# Fitting a minibinder to a histidine kinase surface

How can a small helical protein cover greasy side chains while also satisfying the charges and amides beside them? That is the problem posed by this target, a Bacteroidota protein containing a signal transduction histidine kinase internal region.

Target sequence: MAGELKFAETYVRLQQTRFERGLLVNFLVPEEYYHRKIAPVTLQNMIENAIKHNIIDEESPLEIDIYSEDDYIVVRNNLQKKNFVETSNRQGLNNLQSLYHYLSDRAVEIEENKNYFMVKIPLL

Starting binder, 85 residues: MKEDFDKLSPEEKKQLQKYSQELILSQGRELLKNSQAQKGKITPKLLEILRSQVEGFKEYSFVFKGTSKEKEFKELIKELEEIVN

Computed backbone of the complex, before any changes:
């Protein structure tokens, strides 16, 4: 987990050079979770998906929260859907769900409502 | 990366490796494309961030070692290093 968080933080720093104040990312995972396991590059991929599928603008900031809950790592963003969305995002989420059927008794959970999009990934 | 998946079955390891290789290469190619598009505009601060990201990708070399995709991964890292070094 610690390495995945560091890799994701570096990715966020890179994306913030492009989007400046339009992209807000909160890393809220307590250190007690840093020894837990998650599939490689998955946090960065979830952040990338949030960026690719939502409007990002200083007047309409995209806010992404990364936290832990009930033995899950959670990536949640406010919903600012673009008019056109690449199908590769759904393929990537399907691939993650399929992978976790092999890795855990708990499934990857995806929730979308009028306020947010959320992916819950079981901690291994 | 210190994640240890040695308790997985052979099929689980195969699925994890397939997933990881595809994701790592896809994101590395995206980084390369975006970095090339910014050629000539790379500030010292941006260069530091890019170097850190490239070092992060290099830590995933264990995913590719001994596989058919190892050459592709090494070539990608070489191209990224040429931009940041």
């Amino acid at each position: 987990m610690a390495g995945e968080l560091k890799f994701a933080e570096t990715y966020v720093r890179l994306q913030q050079t492009r989007f400046e104040r339009g992209l807000l990312v909160n890393f809220l995972v307590p250190e007690e979770y840093y020894h837990r396991k998650i599939a490689p590059v998955t946090l960065q991929n979830m952040i990338e998906n949030a960026i690719k599928h939502n409007i990002i603008d200083e007047e309409s900031p995209l806010e992404i929260d990364i936290y832990s809950e009930d033995d899950y790592i959670v990536v949640r963003n406010n919903l600012q859907k673009k008019n056109f969305v690449e199908t590769s995002n759904r393929q990537g989420l399907n691939n993650l769900q399929s992978l976790y059927h092999y890795l855990s008794d708990r499934a990857v959970e995806i929730e979308e409502n009028k306020n947010y999009f959320m992916v819950k990934i079981p901690l291994l | 990366m210190k994640e240890d998946f040695d308790k997985l079955s052979p099929e689980e390891k195969k699925q994890l490796q397939k997933y990881s290789q595809e994701l790592i290469l896809s994101q590395g190619r995206e980084l390369l494309k975006n970095s090339q598009a910014q050629k000539g505009k790379i500030t010292p601060k941006l260069l530091e961030i890019l170097r850190s990201q490239v070092e992060g990708f290099k830590e995933y070399s264990f995913v590719f070692k001994g596989t058919s995709k190892e050459k592709e991964f090494k070539e990608l890292i070489k191209e990224l290093e040429e931009i940041v070094n």

All structures and binding effects here come from computation, not measurement. Each round mutates the current lead, the best binder so far.

## Round 1

Problem: Binder Y19 lies against target A39, N95, L96 and L99, while binder N34 grazes target R18. Verdict on Y19→W/N34→L?

Solution: Strongly detrimental, by prediction. No reliable bound structure emerges, so contacts cannot explain the loss.

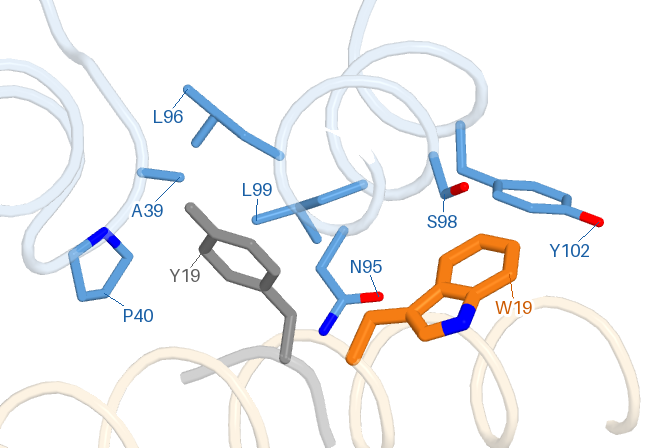
Y19→W near target A39, N95 and L99, with the old side chain gray, the new orange and target residues blue. Here and below, any dashes link polar atoms that lie close in one sampled model; the text follows the consensus of the predictions, so the two can differ.

## Round 2

Problem: Binder F5 touches target K37 and L124; binder I49 touches target R13 and L14. Is it correct that F5→Q/I49→Y outperforms the lead?

Solution: No; predicted binding is far worse. The binder cannot be placed with confidence, and either mutation could be responsible.

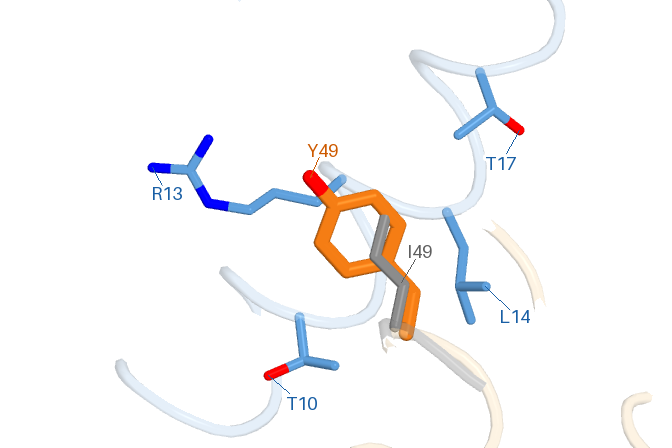
I49→Y beside target R13 and L14.

## Round 3

Problem: Binder Q27 hydrogen-bonds to target Q44 and E48; the binder's own E48 brushes target R13. Is Q27→K/E48→I worth it?

Solution: Not for binding; little change is expected, and the lead stays. Binder K27 forms a salt bridge with target E48 and a hydrogen bond to N45, perhaps an even trade. Binder I48 makes no lasting contact.

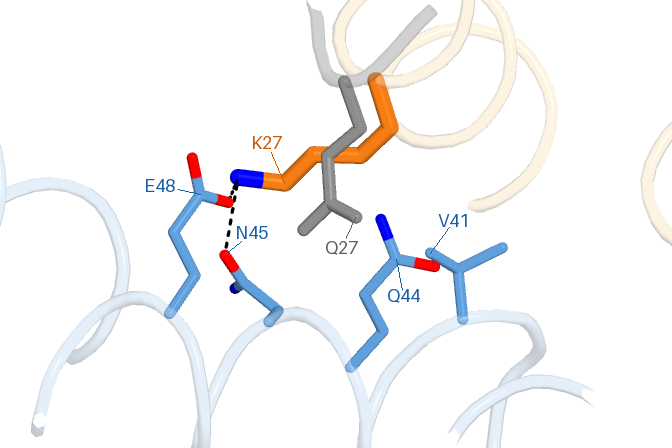
Q27→K among target Q44, N45 and E48.

## Round 4

Problem: In binder helix 2, Q15 rests on target Y102 and Q27 bonds to target Q44 and E48. Verdict on Q15→M/Q27→F?

Solution: A large predicted loss, with no dependable pose. Phenylalanine cannot replace glutamine's hydrogen bonds, which may contribute.

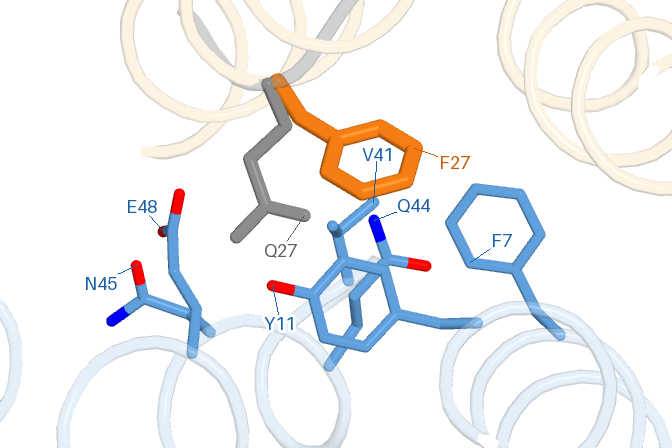
Q27→F, laid onto the lead's pose, near target Q44 and E48.

## Round 5

Problem: Binder Y19 covers target L96 and L99, while Q27 engages target Q44 and E48. Does Y19→S/Q27→H outperform the lead?

Solution: No; it is predicted to underperform badly. Its placement is uncertain, possibly because two contact patches change at once.

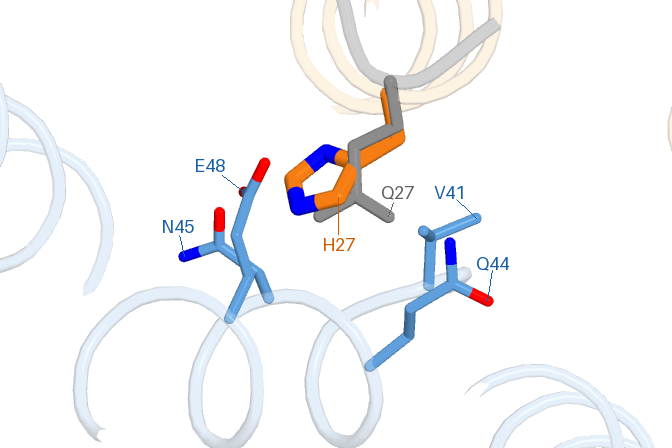
Q27→H, laid onto the lead's pose, near target Q44, N45 and E48.

## Round 6

Problem: Binder loop residue L8 touches target L103, and N34 just reaches target R18. Is L8→W/N34→L worth making?

Solution: Probably, yes. A gain is predicted, and both mutations carry forward. Binder W8 keeps the contact with target L103, L34 meets target L14, and binder M1 picks up target I38 and P40. Extra hydrophobic burial plausibly helps.

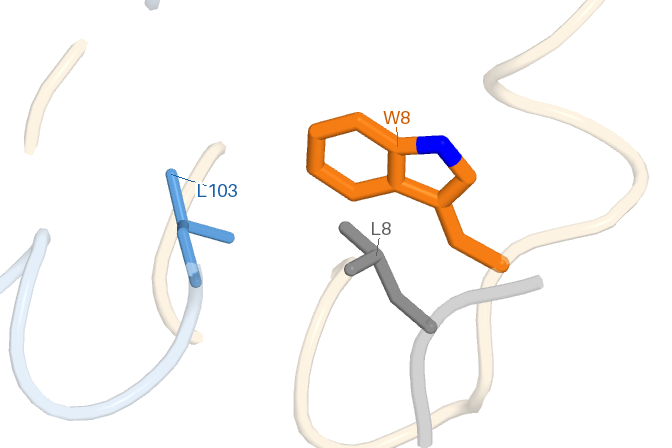
L8→W beside target L103.

## Round 7

Problem: Binder Q15 leans on target Y102, and Q27 hydrogen-bonds to target Q44 and E48. Verdict on Q15→M/Q27→E?

Solution: Beneficial in the model; this becomes the current lead. Binder M15 stays on target Y102. E27 touches target V41 and hydrogen-bonds to target N45, despite the like charge of target E48 nearby. Since M15 also appears in round 4, phenylalanine looks the likelier culprit there.

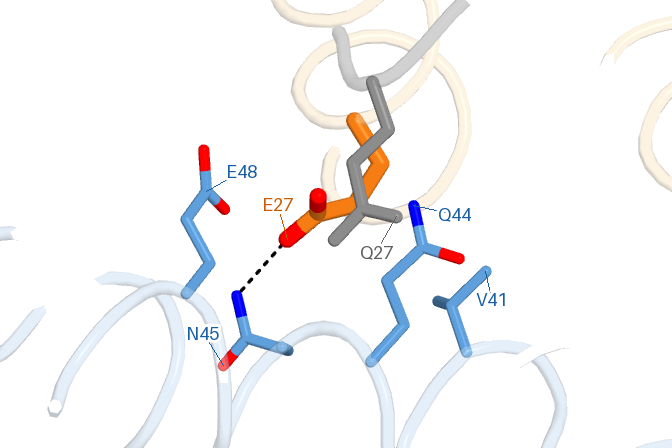
Q27→E among target V41, N45 and E48.

## Round 8

Problem: Binder Y19 now touches target S98 and L99; binder loop residue G66 has no stable contact. Does Y19→W/G66→N outperform the lead?

Solution: Yes, by prediction, and both mutations are kept. W19 lies on target Y102, N66 stays free, and binder D4 gains hydrogen bonds to the backbone of target A2 and G3. Neither mutation can be credited alone, but the contrast with round 1 suggests that tryptophan's effect depends on context.

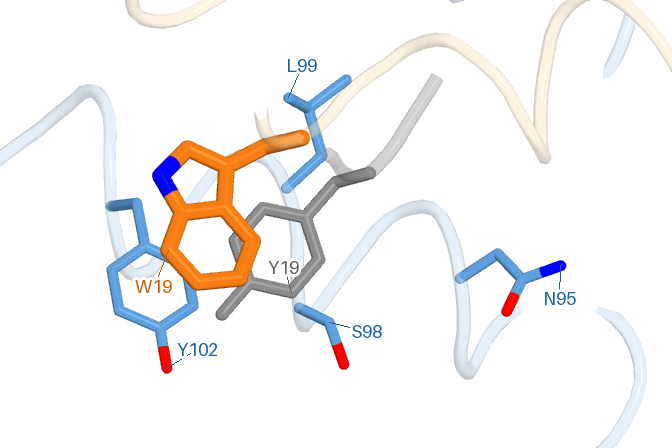
Y19→W near target S98, L99 and Y102.

## Round 9

Problem: Binder L16 sits on target P40, and I49 on target R13 and L14. Is L16→F/I49→M worth it?

Solution: Probably not; binding is predicted to fall sharply. Both positions keep their partners and F16 adds target A39, but binder M1 and D4 lose contacts. The larger ring may unsettle the binder's N-terminus.

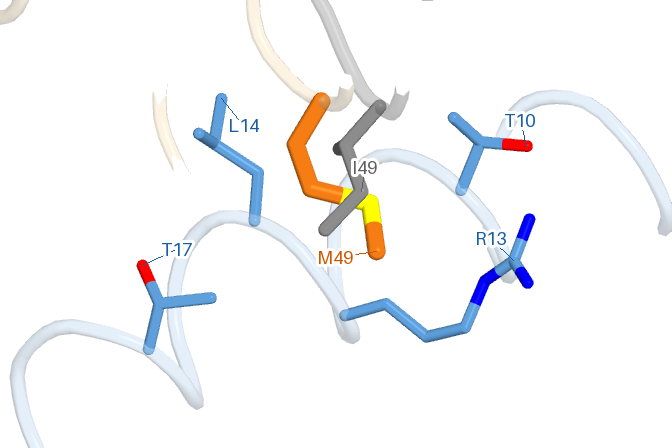
I49→M beside target R13 and L14.

## Round 10

Problem: Binder W19 touches target Y102. Binder Q53 contacts target F7, T10 and Y11, hydrogen-bonding to F7's backbone. Verdict on W19→L/Q53→F?

Solution: Highly detrimental, as computed. The binder shifts: L19 meets target V41, N45, N95 and L96, while F53 adds target L14 but gives up the hydrogen bond. The new packing apparently fails to repay what is lost.

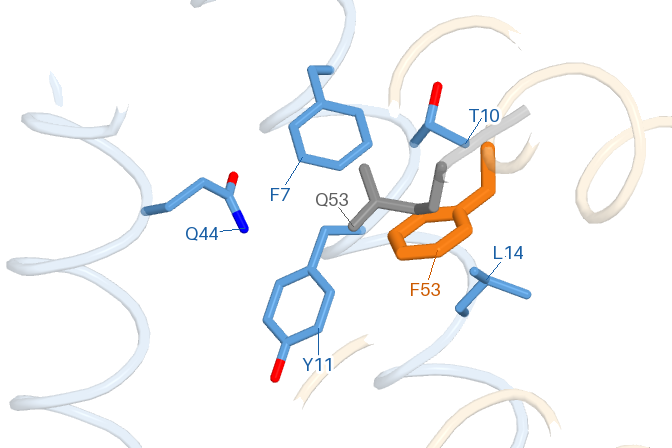
Q53→F among target F7, T10, Y11 and L14.

## Round 11

Problem: Binder L16 contacts target P40; I49, in binder helix 3, contacts target R13 and L14. Does L16→F/I49→L beat the lead?

Solution: No; modelled binding is much weaker. F16 adds target L99 and L103, and L49 keeps its partners, but binder M1 and D4 again lose contacts. Suspicion falls on F16, shared with round 9, though it is not tested alone.

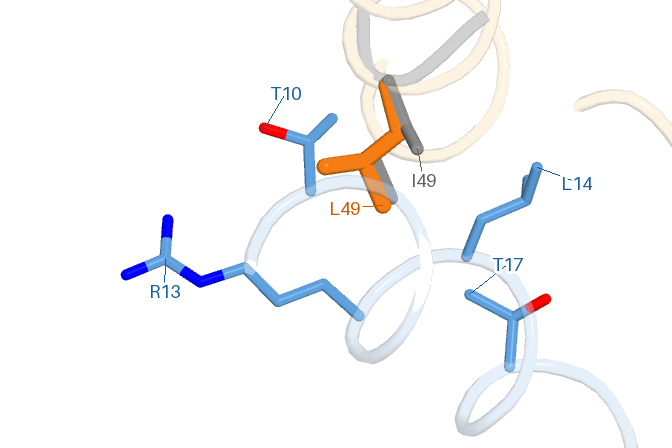
I49→L beside target R13 and L14.

## Round 12

Problem: Binder I24 rests on target P40, and L46 skims target L14 and T17. Is I24→S/L46→P worthwhile?

Solution: Probably not; a steep drop is expected. S24 only grazes target V41, while P46 touches target T17. Serine offers less hydrophobic surface, and proline may distort binder helix 3.

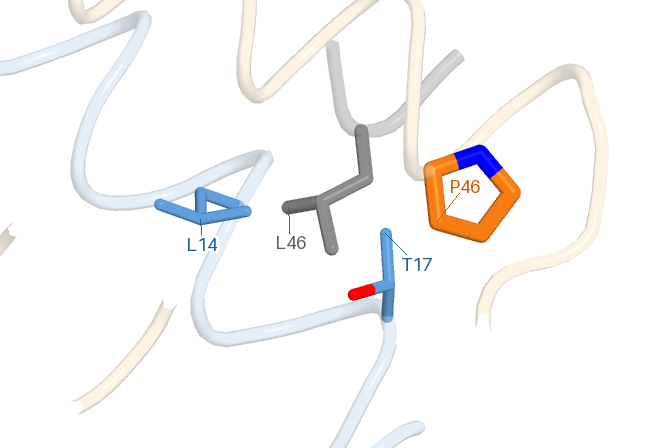
L46→P near target L14 and T17.

## Round 13

Problem: Binder E30 sits by target E48 and forms a salt bridge with target K52. Binder Y60 covers target F7 and P40, hydrogen-bonding to target E4 and V41's backbone. Verdict on E30→Y/Y60→W?

Solution: Detrimental, by prediction. Y30 contacts target Y11, E48 and K52, and W60 contacts target F7, P40 and V41. The missing salt bridge and hydrogen bonds probably account for the decline.

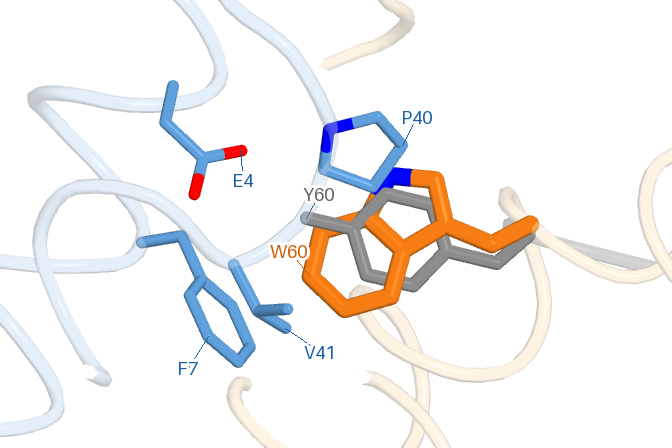
Y60→W among target E4, F7, P40 and V41.

## Round 14

Problem: Binder E22 has no lasting target contact, and G56 brushes target F7. Does E22→F/G56→R outperform the lead?

Solution: No; it is predicted to fall far short. F22 finds no partner. R56 touches target F7 and hydrogen-bonds to target T10, but presses against target K6, where positive charges likely repel.

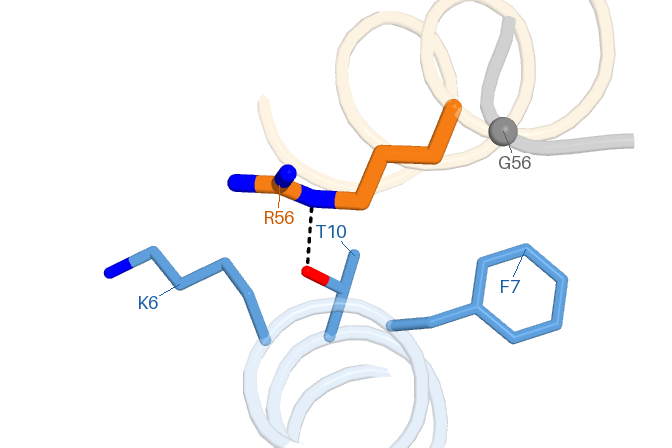
G56→R near target K6, F7 and T10.

## Round 15

Problem: Binder M1 touches target G3, E4 and F7; E12 forms a salt bridge with target K37. Is M1→Q/E12→Q worth it?

Solution: Probably not; a large loss is predicted. The binder moves, Q1 has no steady partner, and Q12 merely skims target Y102 and L103. Two anchors seem to go together.

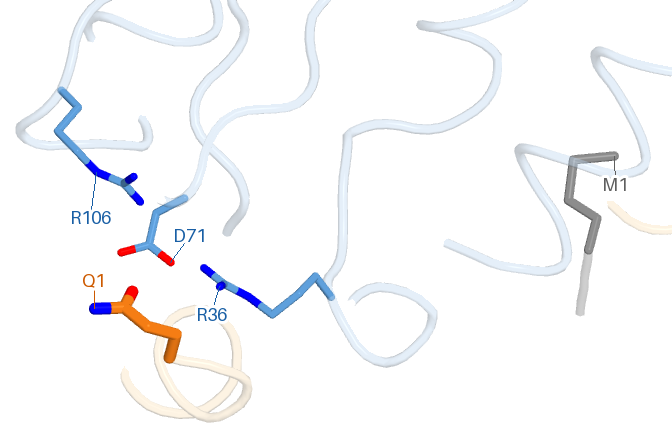
M1→Q, with the lead laid onto the variant's pose, shown with target R36, D71 and R106.

## Round 16

Problem: Binder W19 lies on target Y102; E27 contacts target V41 and Q44 and hydrogen-bonds to N45. Verdict on W19→S/E27→Q?

Solution: Neutral in the model, so the lead stays. S19 still touches target Y102, and Q27 keeps its neighbours without the hydrogen bond. Neither the large ring nor the charge appears essential.

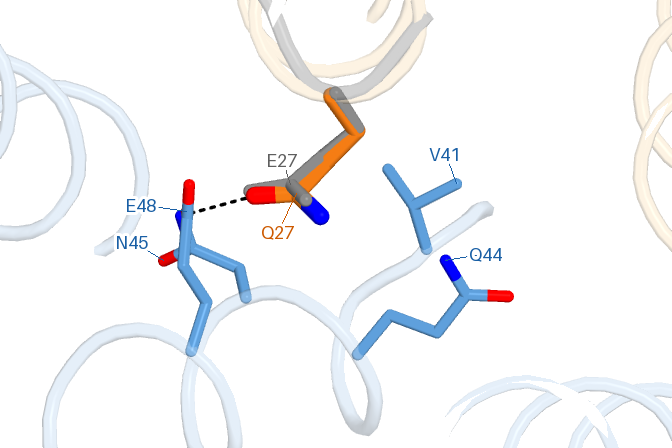
E27→Q among target V41, Q44 and N45.

## Round 17

Problem: Binder D4 hydrogen-bonds to the backbone of target A2, G3 and E4, and binder E27 to target N45. Does D4→I/E27→Q outperform the lead?

Solution: No; predicted binding is weaker. I4 touches target A2, G3 and K6, hydrogen-bonding only through its backbone, while Q27 bonds to target Q44 and E48. With Q27 tolerated in round 16, the likelier cause is losing aspartate, which suits the exposed backbone amides at a helix's start.

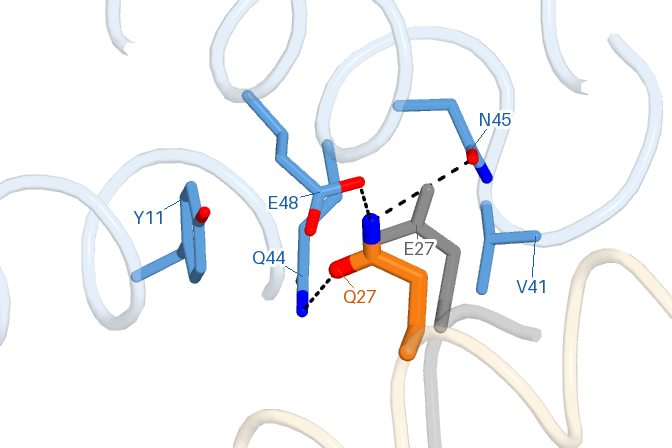
E27→Q near target Q44, N45 and E48.

## What the target wants

The best design comes from round 8. It carries L8→W/Q15→M/Y19→W/Q27→E/N34→L/G66→N, has a confidently modelled interface, and is predicted to bind far better than the start.

Final sequence: MKEDFDKWSPEEKKMLQKWSQELILSEGRELLKLSQAQKGKITPKLLEILRSQVEGFKEYSFVFKNTSKEKEFKELIKELEEIVN

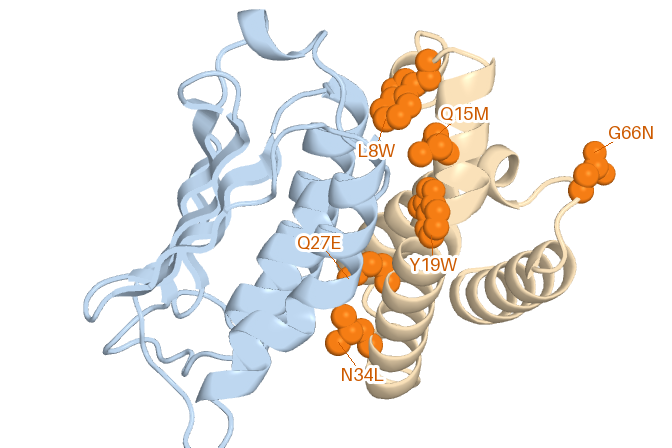
The final complex, target pale blue and binder pale orange, with side chains changed from the start as orange spheres.

Because mutations come in pairs, these preferences are inferences. The predictions favor a well-seated binder N-terminus, with hydrophobic M1 on target F7 and D4 capping the target's first helix. Every losing variant after round 8 disturbs D4's contacts.

They also favor hydrophobic cover: binder W8 on target K37, I38 and A39, M15 on target Y102, aliphatic L16 and I24 on target P40, L34 on target R18, and I49 on target L14. Among these, polar partners should stay: binder E12 and E30 for target K37 and K52, and binder Q53 and Y60 for the target's backbone. Binder position 27 suits a flexible polar side chain, while position 19 depends on context.

The predictions discourage aromatic rings at binder positions 16, 27 and 53, proline within helix 3, positive charge beside target K6, and trading polar bonds for bulk.